A lone tyrosine, with an isoleucine beside it and lysines nearby, marked the site on our target, a bacterial CSD domain-containing protein.

The target sequence: MQKGIIKKIDYIKGFGFILTEDEDEVFFNFRDVHPKFKNKVFKEGETVGFDLKREMKGDRAINLRQV

Our starting design, an 84-residue minibinder: NNGGTIAERAEENRELAKQFVIAMKKFADNIRQSKDPSELIRMAEKFFKDVRERVAEMVDPELRKEMQRITDEGEKELERIINQ

Predicted starting complex, target first:
Amino acid sequence: MQKGIIKKIDYIKGFGFILTEDEDEVFFNFRDVHPKFKNKVFKEGETVGFDLKREMKGDRAINLRQV
Amino acid sequence: NNGGTIAERAEENRELAKQFVIAMKKFADNIRQSKDPSELIRMAEKFFKDVRERVAEMVDPELRKEMQRITDEGEKELERIINQ
Repeated sequence: MQKGIIKKIDYIKGFGFILTEDEDEVFFNFRDVHPKFKNKVFKEGETVGFDLKREMKGDRAINLRQV
Repeated sequence: NNGGTIAERAEENRELAKQFVIAMKKFADNIRQSKDPSELIRMAEKFFKDVRERVAEMVDPELRKEMQRITDEGEKELERIINQ
């Protein structure tokens, strides 16, 4: 599990980006928010936890959660 | 200008409309449950403004009217929650 700060979030299209501790930007979709927090409205600047999933199209944050 | 076929644009607008409704409900639920919802309210106000701008761009007048009505109802619900 990693931590990062939500840098950008689009509530209309349901996605965002996290700035990781390594200064990478990692994409997340609202579908990949941890089920316990699926109804939470996350905000820019919020520190979140996530798991990194490495994919052919690029890295992706899954199991997004409040910390 | 637009990309894609008429059918592709219609499908995109229907998907967008579903996302608007989902987000409106999330904002309402989160504001209801928050002990200090002031930031959430500001975020919701910006969200509704953005939704209205996107709905005004919808070329299908039937969908545009329906989404304007849904957006109005969402804002009224938000006002009811805030005034409690």

Every structure and binding effect here was computed, and none was measured. Two binder helices faced two loop stretches of the target, one carrying Y11 and I12, the other running from N39 to K43. Each candidate made one substitution in the best design so far, which I will call the reference.

## Candidate 1: D29A

We began on binder helix 1, where D29 hydrogen-bonded to target N39. The predicted call on D29A was far worse binding. No reliable pose emerged, so blaming alanine's shorter reach toward N39 remained a guess.

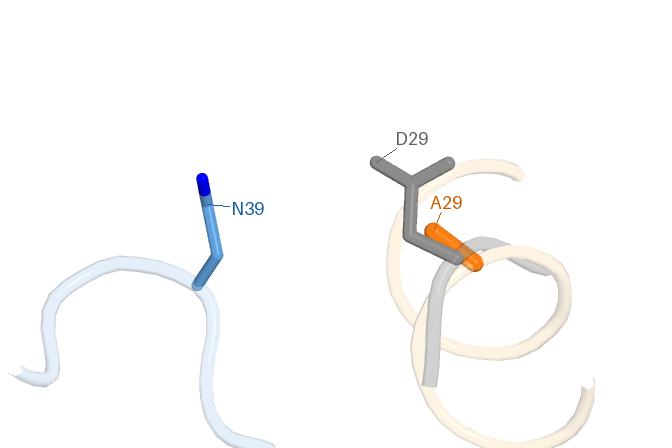
D29A beside target N39, with the old side chain gray, the new one orange and target residues blue. Each close-up shows one of several predicted models, with close polar atoms joined by dashes; some don't hold up in repeat predictions, and the text doesn't count them.

## Candidate 2: F27W

On the same helix, F27 rested against target Y11 and V41. Under F27W, predicted affinity dropped sharply. The complex could not be modelled with confidence; perhaps the larger ring did not fit between those residues.

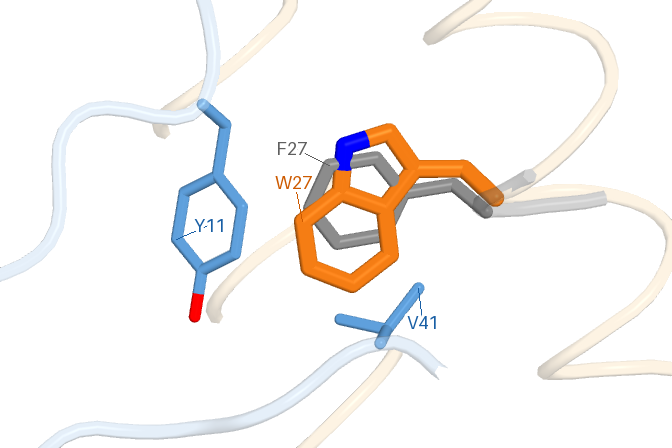
F27W laid onto the earlier design's pose, with target Y11 and V41.

## Candidate 3: N30I

Binder N30, also on helix 1, hydrogen-bonded to the target backbone at N39 and V41 and lay against K40 and V41. With N30I present, modelled binding appeared greatly diminished. The pose was uncertain, but an isoleucine side chain cannot make those bonds, a likely cause.

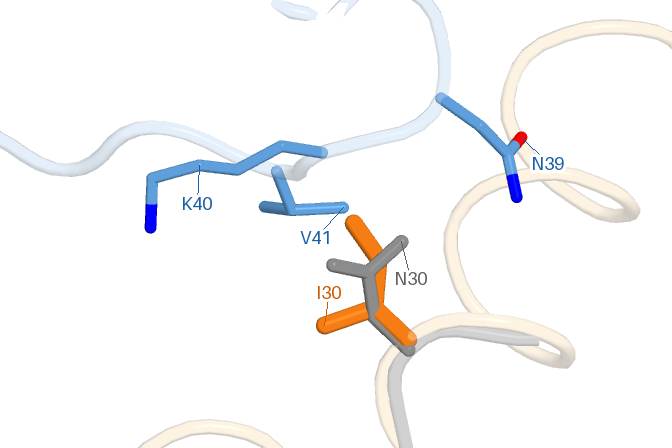
N30I overlaid on the earlier pose, with target N39, K40 and V41.

## Candidate 4: L16T

Earlier in helix 1, L16 only grazed target I12. With L16T, computed binding came out weaker than for the reference. There was no dependable pose to explain it, though threonine's branched side chain tends to suit helices poorly.

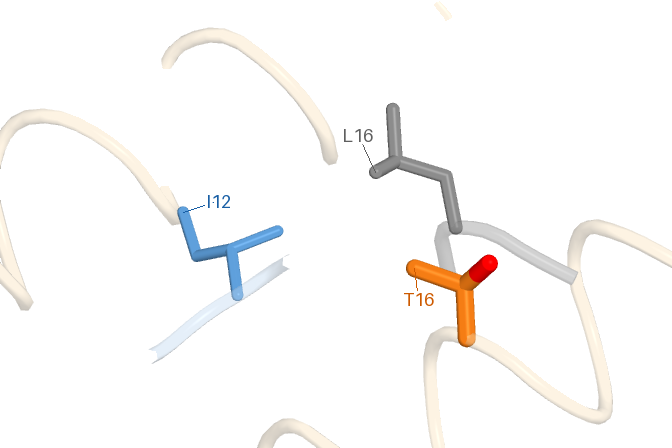
L16T near target I12.

## Candidate 5: M43E

Over on helix 2, M43 leaned on target Y11 and K43. The predicted outcome of M43E was a large loss of binding. No convincing pose was found. Glutamate might have paired with the lysine, but placing a charge against the tyrosine ring plausibly cost more.

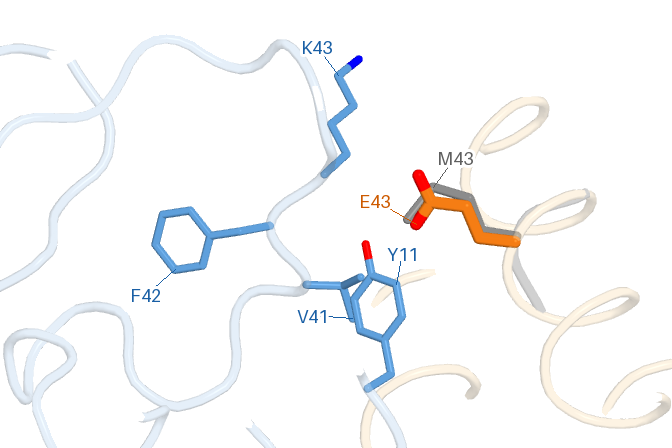
M43E placed on the earlier pose, with target Y11, V41, F42 and K43.

## Candidate 6: Q19L

Back on helix 1, Q19 made only glancing contact with target I12. The Q19L variant, set against the reference, was predicted to be a much weaker binder. Its placement was unresolved, leaving the cause unclear, and the starting design remained our reference.

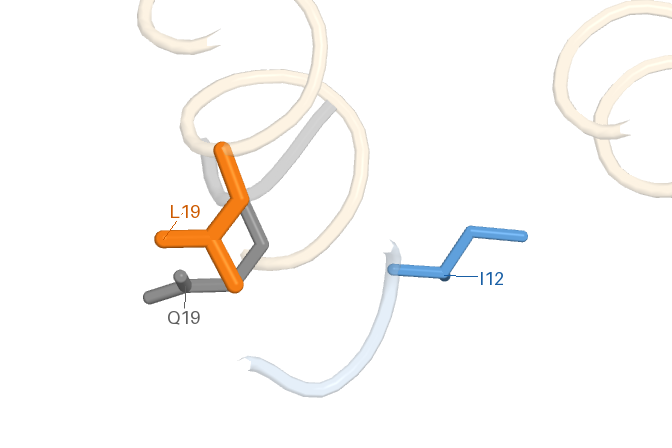
Q19L beside target I12.

## Candidate 7: F20M

Next door, binder F20 pressed against target I12. For F20M, the computed call was far better binding, and it became the reference. Methionine met the same I12, so the contacts alone did not explain the gain. A flexible chain may have fitted around the branched isoleucine more comfortably than a rigid ring.

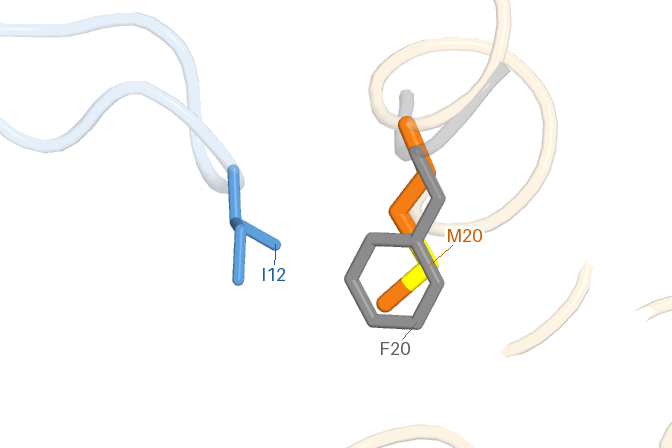
F20M with target I12.

## Candidate 8: N30L

With M20 carried forward, binder N30 still bonded to the target backbone at N39 and V41. Under N30L, expected affinity fell steeply, and no trustworthy pose emerged. Leucine is close to asparagine in shape, which pointed to the missing amide as the cause.

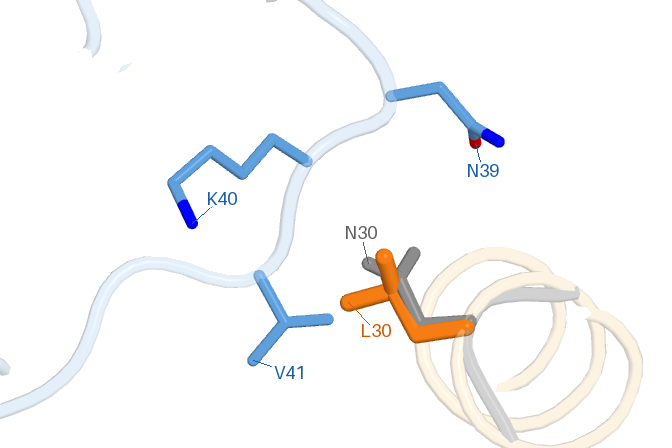
N30L laid onto the earlier pose, with target N39, K40 and V41.

## Candidate 9: Q19W

Here tryptophan replaced binder Q19, which just brushed target I12. In the presence of Q19W, predicted binding appeared much reduced. The bulky ring may have crowded the target's loop, though without a secure pose that stayed speculation.

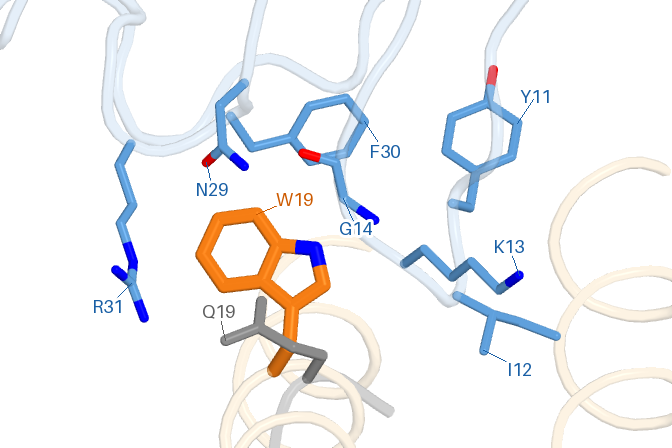
Q19W with target residues including Y11, I12, K13 and F30.

## Candidate 10: D50Q

In the reference, D50 on helix 2 scarcely reached target I12. With D50Q, modelled binding came out far weaker. Yet the glutamine lay against I12 and hydrogen-bonded to the target backbone at I9 and Y11. Those contacts did not explain the loss, a reminder that added bonds need not improve a design.

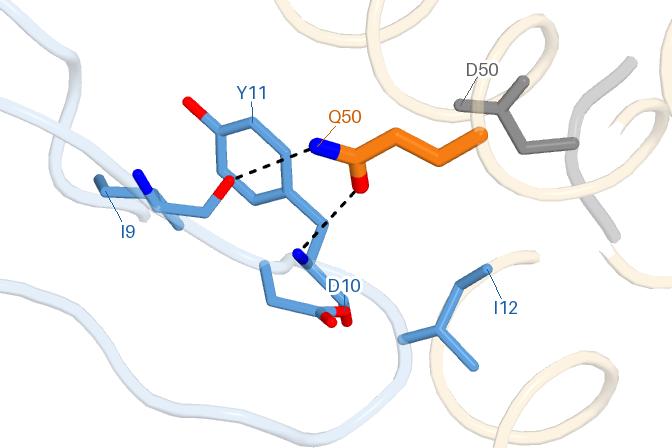
D50Q with target I9, D10, Y11 and I12.

## Candidate 11: N30S

This substitution put a small polar residue in place of binder N30, the partner of the target backbone at N39 and V41. The computed outcome of N30S was a large loss of binding. Serine only skimmed those two residues, suggesting that polarity was of little use without asparagine's reach and geometry.

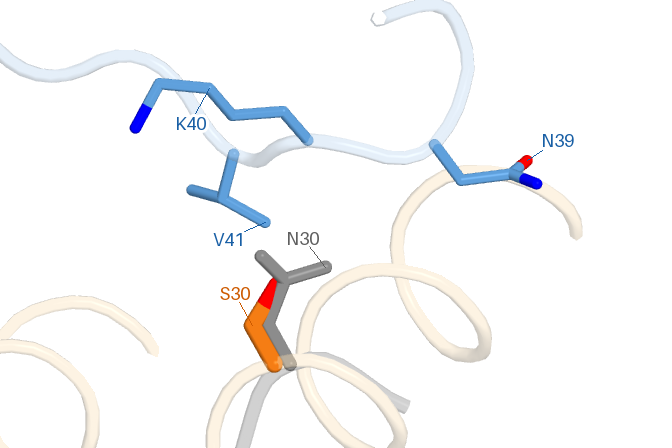
N30S with target N39, K40 and V41.

## Candidate 12: Q19L

Leucine again replaced binder Q19 at the fringe of target I12, now alongside M20. Against the reference, this variant was a far weaker binder in the prediction. Leucine lightly touched target I12 and K13, and binder R54 gained contact with I12. Neither change accounted for the drop, though glutamine's polar tip may have mattered.

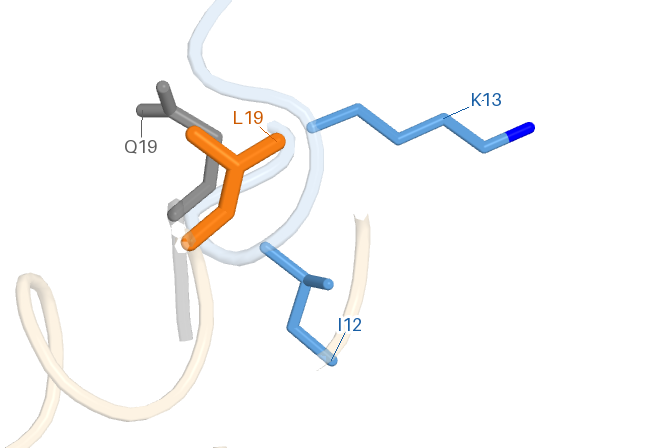
Q19L with target I12 and K13.

## Candidate 13: L16D

Binder L16 sat at the edge of target I12 and K13. The predicted call on L16D was better binding, and it joined M20 in the reference. Aspartate contacted both residues and formed a salt bridge with K13. Elsewhere, binder E12 also paired with K13 and R54 met I12, while M43 lost contact with target Y11. Charge pairing, which threonine could not offer, probably drove the gain.

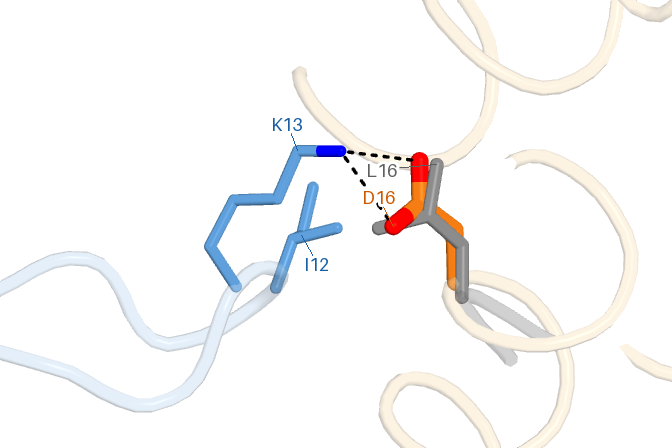
L16D with target I12 and K13.

## Candidate 14: V59P

V59 lay in a binder loop, with no lasting target contact. Under V59P, predicted affinity held about steady, and the reference kept its valine. Proline made no stable contact either, likely explaining the tolerance. A salt bridge between binder R54 and target D10 disappeared without evident cost.

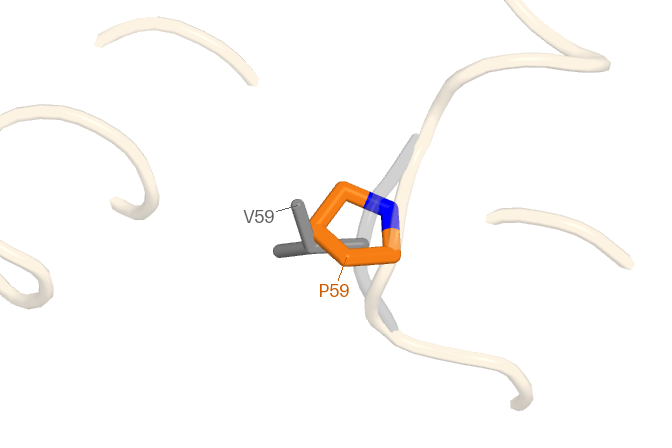
V59P, with no target residue near enough to draw.

## Candidate 15: N30G

Glycine removed the side chain of binder N30, which had bonded to target N39 and V41 and rested along K40. With N30G present, computed binding appeared severely diminished. The position no longer held any steady contact, and binder R54 also ceased to sit near the like charge of target K13. The lost backbone bonds again seemed the likeliest cause.

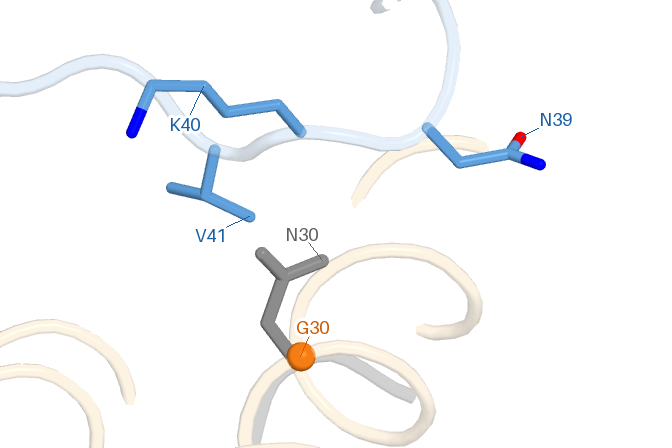
N30G with target N39, K40 and V41.

## Candidate 16: D29M

We returned to binder D29 and its hydrogen bond to target N39. With D29M, predicted binding came out about equal to the reference, so aspartate stayed. Methionine lay against N39, suggesting that packing could replace the bond. Alanine may have been too short for either, although it was tried in an earlier design.

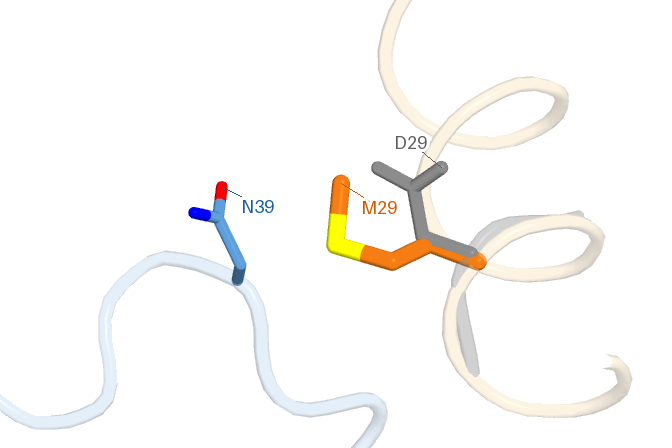
D29M beside target N39.

## Candidate 17: A23M

In the middle of helix 1, A23 hardly reached target Y11. The modelled outcome of A23M was a gain in binding, and it became the reference. Methionine nestled against target Y11, F30 and V41, while binder Q19 settled onto target I12 and G14. The longer chain probably filled a hydrophobic gap between the loops.

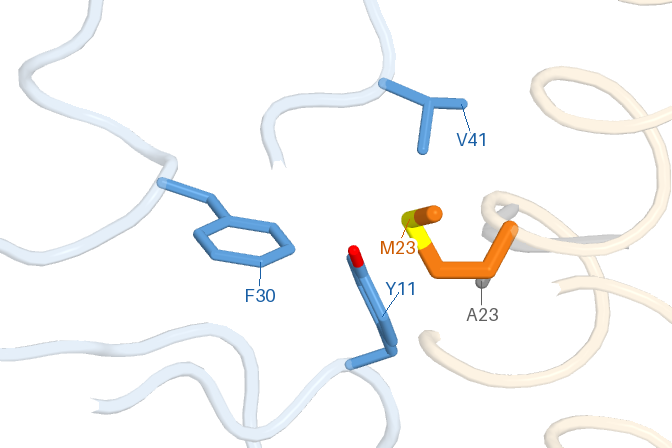
A23M with target Y11, F30 and V41.

## What the predictions favored

The best design overall was L16D/F20M/A23M, with a confidently modelled interface and far better predicted binding than the start.

Its sequence: NNGGTIAERAEENREDAKQMVIMMKKFADNIRQSKDPSELIRMAEKFFKDVRERVAEMVDPELRKEMQRITDEGEKELERIINQ

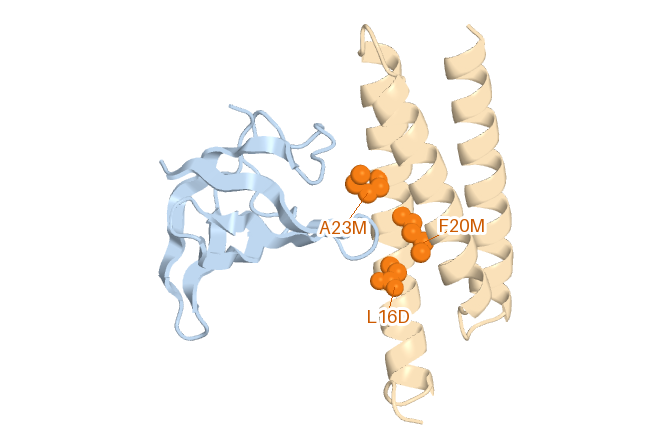
The whole final complex, target pale blue and binder pale orange, with the L16D/F20M/A23M side chains as orange spheres.

So what did this target want? At the centre, the predictions favored flexible hydrophobic side chains: binder M20 against target I12, and M23 against target Y11, F30 and V41. Nearby, binder F27 was preferred to tryptophan and M43 to glutamate. Binder L40 and F47 also covered this patch but were never varied.

Around that centre, they favored well-placed polar groups. Binder D16 paired with target K13. Binder N30 held the target backbone at N39 and V41, and Q19 bonded to the backbone of target Y11 in the final model. Binder position 29 accepted aspartate or methionine, both of which reached target N39.

On the binder, the predictions argued against replacing N30, putting leucine or tryptophan at 19, enlarging the ring at 27 or placing an acid at 43, and against threonine at 16, alanine at 29 and glutamine at 50.